The target was a two-component transcriptional regulator of the LytTR family, from Flavobacteriaceae.

Target sequence: MNKDVLKCIVIDDSTVSRHAIATMINNHSDLVLVTTYRNAIEALNNKAHENIDLIFLDVEMPRMNGFQFLEALEQRPQVILVCDKADYALKAFDYAITDYLKKPLDKRRFDNAIRRALAKHRMSNRITEKDCIDVKCNLQKKKVIIDHINFIETIGDYIRLVTDDGNLLVLTTLKSFLKKLPKDKFIRIHRSYCVNVTKIDQFCTTMLEIGGREIPISRGKSEELEKMLNYAC

Starting minibinder sequence: HKRKLTRAEREAKGRLLEAQFGSVFRLLRENIERGAAIARSPSRGSPAGIAASEEVARNLRFLAALYPFLVGELEELLAQ

Predicted starting complex, target first:
């Protein structure tokens, strides 16, 4: 029984507003308050959005307002905007935020916003935690969605992951990498290729096709492939 | 939705609520004192004085909205 707890921060230049939002967070069992910031510039300088699931963000702040803060983030967690006026709701729509709360906060609206944030978080976790694999590419850690891998080919000491989201070069062996993949979906069809059987457009005894690419089938592997496709059917 | 809390959890919640009520009372006092100081100021009618008065009013409204929330949390704790 996994309970999702959202790690939160508050960015608001009003002492009273920050305290009130923190008070509501600290009384919500699905939230954990990590820290608060008095302005957007301080939050950016401390990389406040990293390892955070949800930001409560004031719109009207001096020097850098809430929208400018959102524009400065390359990757961002969920955001709930908090403002004294309802006037910004239409503009907030353009930023794909989770919710917009008018000050002063009331329990019903706060709880509804958190319910939305939890639902969105659970949807993301189903994709990223269960159906993803971490790889190291160009000295950077990347997360790859397993179902988006179309096929894998060997290139020297590297493998190339051909995915729906682009291609990645990973310094590992095909044998080692295949151990991390679902055995009912991936088969090493050739010494240089591993394929996702759910992505095959068509095949014969000597080759298969994925996304317009022809991939050879090693002698004896066509029977193994047929068994996988018939069992999966 | 609401499971029974252990004795340790109830004691921790009680300490949290005590601290939260204390913060609300402190902020109320601070904003009342600010309001009184603005009212005595010869510059209260200036743009800066008007803006400070409006900030105090917003703070007092926000704190007043927070009080029934905290009372509700305490009532839930006492019902354990």

Every structure and every change in binding here came from prediction, not from measurement.

## Mutant 1: F62T

We begin on the binder's second helix, where F62 lay against the target's S17, A20, K103, P104 and L105. Swapping it for threonine brought a large predicted loss, and the mutant could not be placed reliably on the target. In this background, a small side chain probably could not make up for the broad aromatic ring. The starting design remained the current lead.

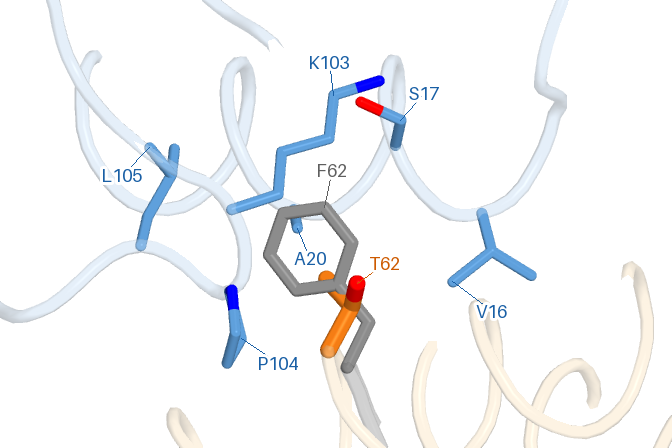
The F62T swap, with the old side chain in gray, the new one in orange, and target residues V16, S17, A20, K103, P104 and L105 in blue. Only one of the repeated predictions is pictured each time, with dashes for its possible hydrogen bonds; some don't hold up in repeat predictions, and the text doesn't count them.

## Mutant 2: Y67F

Y67F removed a hydroxyl group from a second-helix residue that had no consistent contact with the target. The mutant was predicted to bind far worse. No dependable complex emerged, and the contacts offered no explanation, though an effect on the binder's own packing was possible.

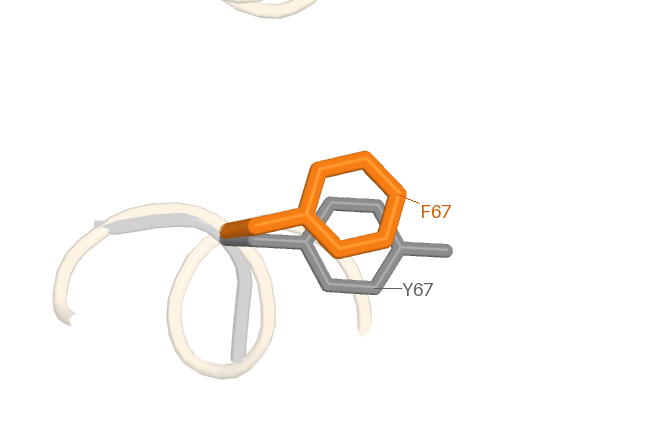
Y67F overlaid on the starting design's pose, with no target residue near enough to draw.

## Mutant 3: F69W

The binder's F69 rested against the target's T23, M24, N27 and K107, and F69W enlarged its ring. The result was a large predicted loss. With the binding arrangement left uncertain, we can only infer that tryptophan was too bulky for the space that phenylalanine occupied.

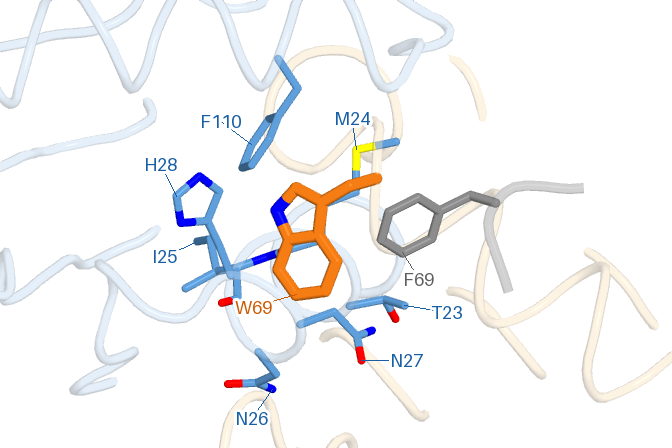
F69W overlaid on the starting pose, among target residues T23, M24, I25, N26, N27, H28 and F110.

## Mutant 4: I32L/F62Q

Here I32L changed a first-helix residue with no lasting target contact, while F62Q replaced the ring that reached from the target's S17 and A20 to K103, P104 and L105. The pair was predicted to bind far worse and gave no convincing complex. Losing the ring was again a plausible cause, although the two swaps were not separated.

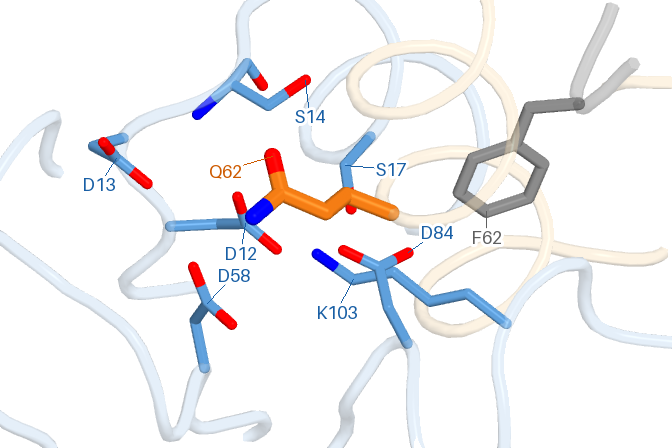
F62Q overlaid on the starting pose, near target residues D12, D13, S14, S17, D58, D84 and K103.

## Mutant 5: F62T/Y67F

Now take the first two swaps together. F62T/Y67F removed the ring lying against the target's S17, A20, K103, P104 and L105, along with the hydroxyl of Y67, which had no regular partner on the target. This mutant was predicted to bind far better than the start, and it became the current lead.

T62 now touched the target's V16, while F67 still made no consistent contact. Notice that each swap alone had caused a large predicted loss, so the gain belonged to the combination. Perhaps the two together let the helix settle differently against the target, but the contacts alone did not account for so large a reversal.

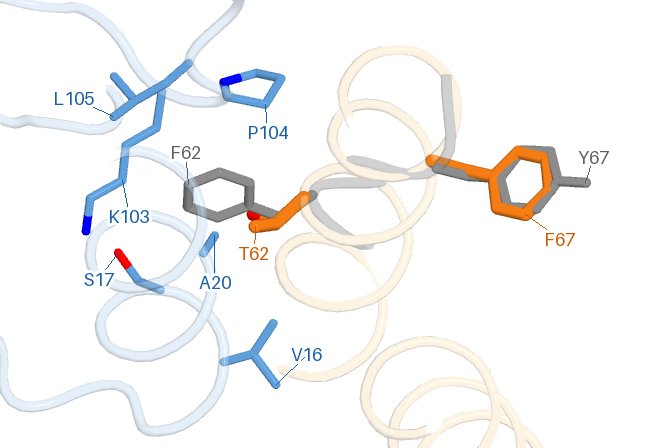
F62T/Y67F, shown with target residues V16, S17, A20, K103, P104 and L105.

## Mutant 6: P68V

On that new background, P68V replaced a second-helix proline that had no stable contact with the target. There was a predicted gain, and F62T/Y67F/P68V became the current lead.

V68 did not engage the target either, and the binder's L70 lost its contact with the target's T23. The benefit therefore probably arose within the binder. Proline lacks the backbone amide hydrogen used in helical hydrogen bonds, so valine may have allowed a more regular helix.

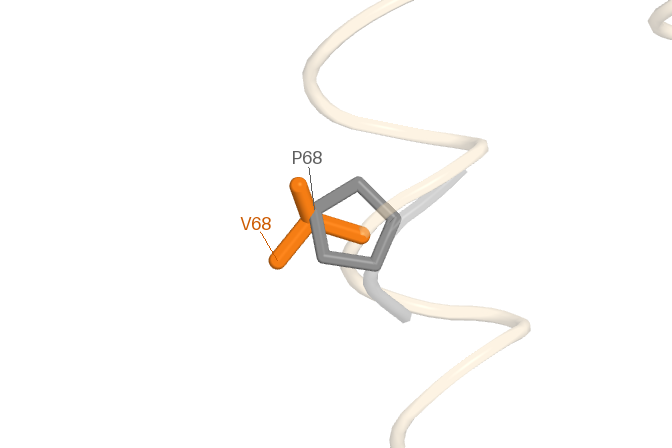
P68V, with no target residue close enough to show.

## Mutant 7: I32M

Back on the first helix, I32M put a flexible methionine in place of a branched isoleucine that did not consistently touch the target. Predicted binding was essentially unchanged, and the swap was not kept. M32 also stayed out of the interface, suggesting that either hydrophobic side chain could serve there.

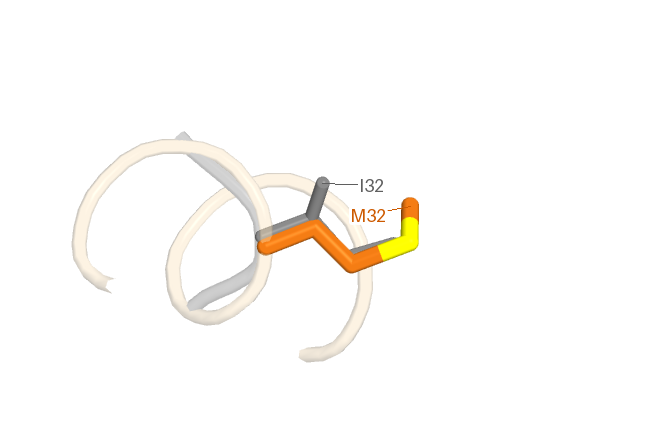
I32M, with no target residue within drawing range.

## Mutant 8: R34K

R34K exchanged one positive side chain for another at a first-helix position with no persistent target partner. The mutant was predicted to bind about as well as the current lead, which stayed in place. Lysine found no partner either, as seemed reasonable for a conservative swap outside the interface.

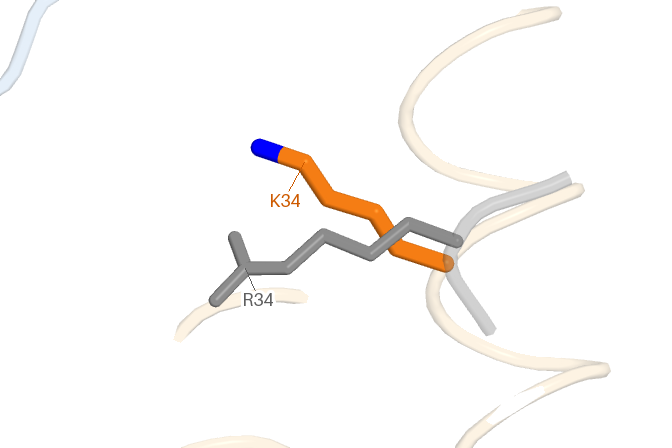
R34K, with no target residue near enough to appear.

## Mutant 9: L66K

The binder's L66, on the second helix, sat against A20 and T23 of a target helix. Changing it to lysine produced a large predicted loss, and no reliable bound arrangement was found. The methyl groups of alanine and threonine offer leucine a nonpolar surface, so the likely cost was burying a charge with nothing to balance it.

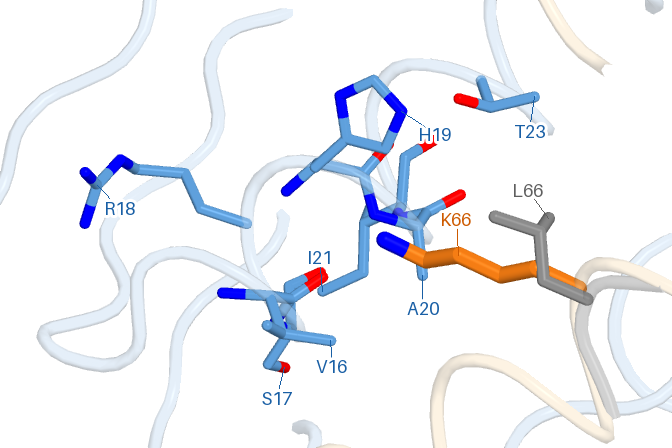
L66K overlaid on the current lead's pose, beside target residues V16, S17, R18, H19, A20, I21 and T23.

## Mutant 10: N59P

N59P introduced proline into the second helix, where asparagine had leaned on the target's V16. This mutant was predicted to bind far worse. P59 still touched V16, so a missing contact did not explain the result. More likely, proline distorted the helix just ahead of the binder's interface residues T62 and L63.

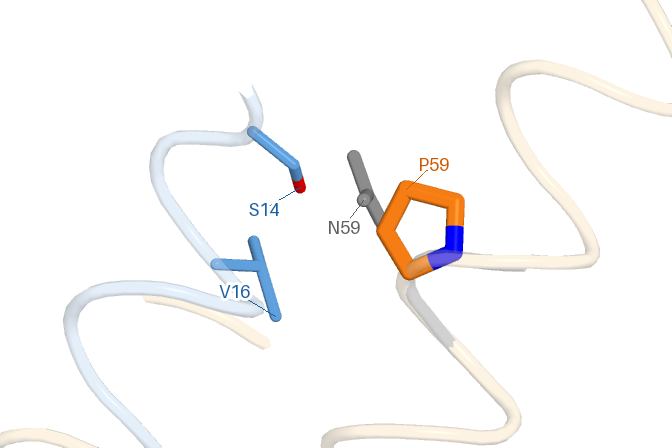
N59P, shown with target residues S14 and V16.

## Mutant 11: K13L/E73D

Both binder helices met the target's N27. K13, on the first, formed a hydrogen bond to it, while E73, on the second, lay against it and made a salt bridge to the target's K107. Changing both with K13L/E73D led to a large predicted loss.

The mutant had no well-defined position on the target. Leucine's side chain cannot form the hydrogen bond, and the shorter aspartate may have struggled to reach its partners. Either swap, or both, could have been responsible.

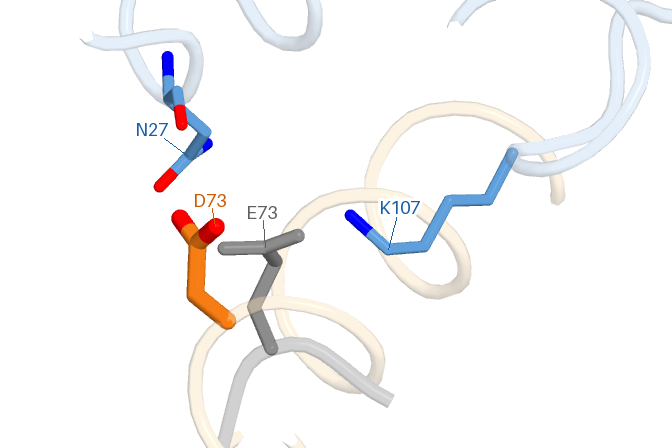
E73D overlaid on the current lead's pose, with target residues N27 and K107.

## Mutant 12: L17K/E73Y

L17K added a charge where the first helix only grazed the target's N27, and E73Y put an aromatic ring in place of the glutamate that met N27 and K107. Binding was predicted to be far worse, and the modelled complex was too uncertain to read. Tyrosine may have crowded this patch, or lysine may have disturbed packing that leucine had supported.

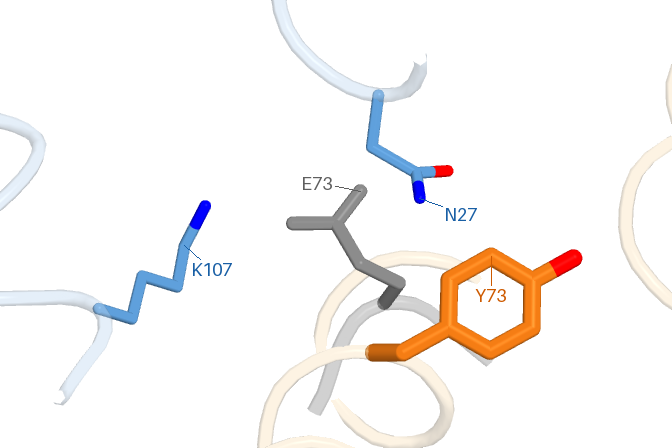
E73Y overlaid on the current lead's pose, next to target residues N27 and K107.

## Mutant 13: K13Q/N31Q

K13Q/N31Q placed two glutamines on the first helix, where K13 had hydrogen-bonded to the target's N27 and N31 had just brushed its V16. Predicted binding stayed about level, and neither swap was carried forward. Q13 preserved the hydrogen bond and Q31 the glancing contact, which was probably why so little changed.

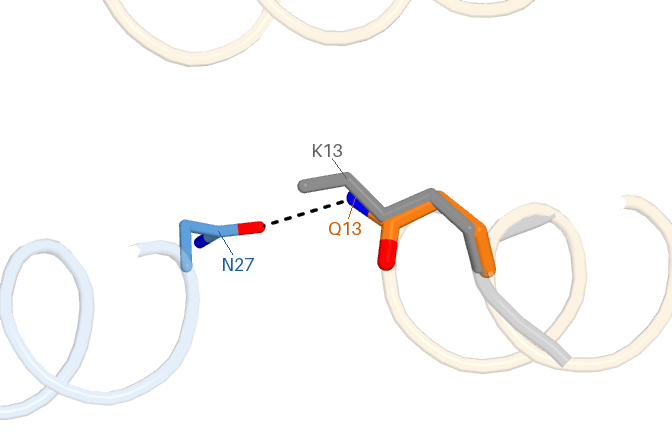
K13Q from the paired swap, shown with target residue N27.

## Mutant 14: R58E/E73Q

On the second helix, R58E reversed a charge that lightly touched the target's D84, and E73Q neutralized the partner of the target's N27 and K107. There was no appreciable predicted gain or loss, so the current lead stood.

E58 now sat near the similarly negative D84, and Q73 kept its contact with N27 but lost the salt bridge. Both changes looked unfavorable, so the contacts did not readily explain the outcome. Perhaps water screened these charges, and a side chain of glutamate's size and shape mattered more at position 73 than its charge.

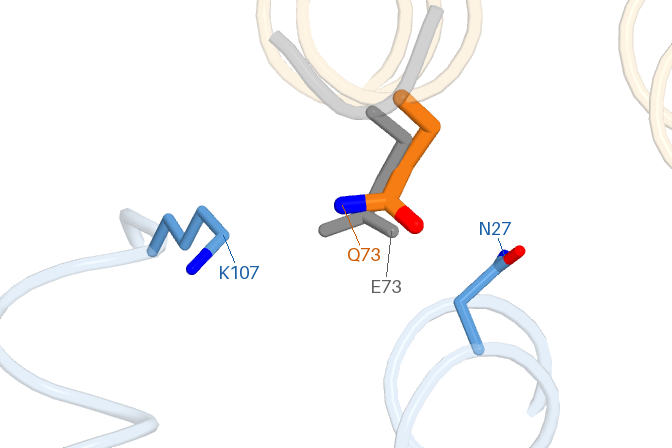
E73Q, shown with target residues N27 and K107.

## Mutant 15: L63Y/L66Y

Two second-helix leucines became tyrosines in L63Y/L66Y. L63 had contacted the target's V16, and L66 its A20 and T23. A large predicted loss followed, with no trustworthy placement of the binder. The larger, hydroxyl-bearing rings probably fitted poorly between the closely set helices, though the loss could not be assigned to either one.

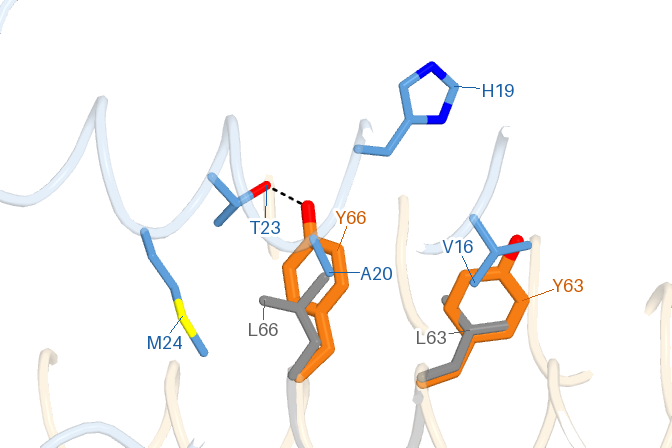
L63Y/L66Y, shown with target residues V16, H19, A20, T23 and M24.

## Mutant 16: L27P

L27P put proline into the first helix, at a leucine that lay against the target's H19. The mutant was predicted to bind far worse, and its position on the target was unresolved. Proline may have both removed that packing and bent the helix, echoing the likely problem with N59P.

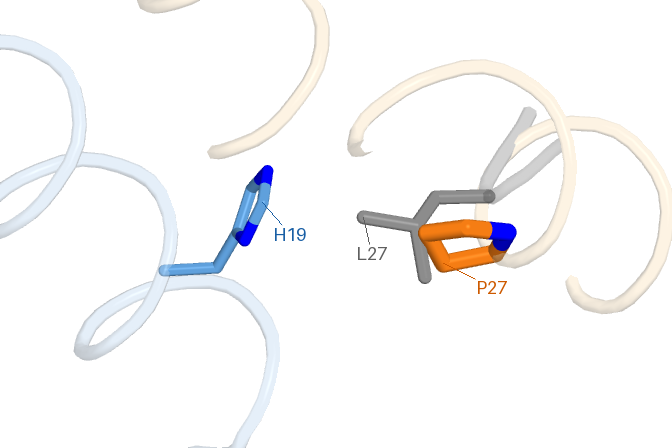
L27P overlaid on the current lead's pose, beside target residue H19.

## Mutant 17: K13Q

K13Q on its own removed the charge from the binder residue that hydrogen-bonded to the target's N27. Predicted binding was much the same, and the current lead was retained. Glutamine again made the hydrogen bond, suggesting that a neutral polar side chain could do this job as well as lysine.

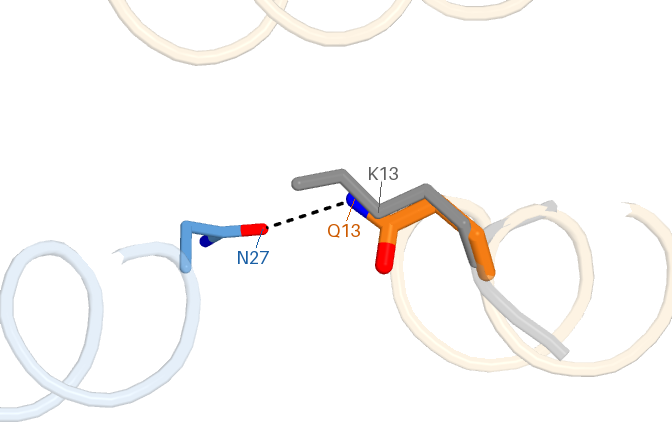
The single swap K13Q, shown with target residue N27.

## What the predictions favored

The best design overall was mutant 6, carrying F62T/Y67F/P68V. It was predicted to bind far better than the start, with a confidently modelled interface.

Final sequence: HKRKLTRAEREAKGRLLEAQFGSVFRLLRENIERGAAIARSPSRGSPAGIAASEEVARNLRTLAALFVFLVGELEELLAQ

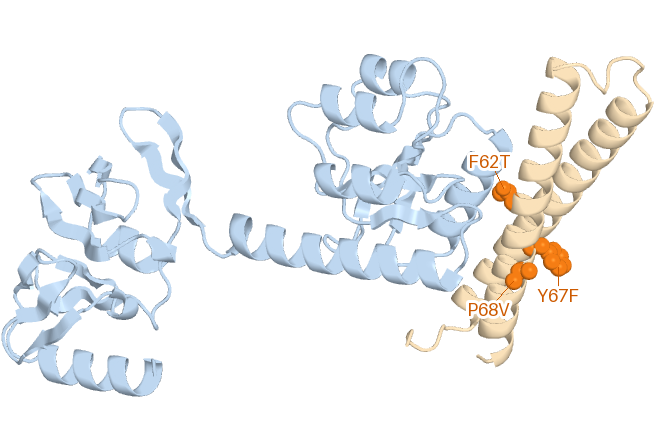
The whole final complex, with the target in pale blue, the binder in pale orange, and side chains that differ from the start as orange spheres.

So what did this target want from a binder? The predictions favored a closely fitting second helix, with the binder's N59, T62 and L63 around the target's V16, A65 against its P104, L66 against A20 and T23, and F69 against M24, N27 and K107. Among the side chains tried, they preferred leucine at 63 and 66 and phenylalanine at 69. Threonine at 62 and phenylalanine at 67 were favored only together, and valine was preferred to proline at 68, so residues without direct contacts mattered too.

On the first helix, L27 met the target's H19, Q20 lay against T23, and both K13 and Q20 hydrogen-bonded to N27. Position 13 accepted either lysine or glutamine. The binder's E73 and E76 formed salt bridges with the target's K107, although glutamine was tolerated at 73 alongside R58E.

The predictions argued against proline at 27 or 59, lysine at 66 and tryptophan at 69. They also disfavored paired tyrosines at 63 and 66, and the pairs K13L/E73D and L17K/E73Y. Taken together, they appeared to favor regular helices, a snug nonpolar center without extra bulk, and long polar side chains reaching toward the target's N27 and K107.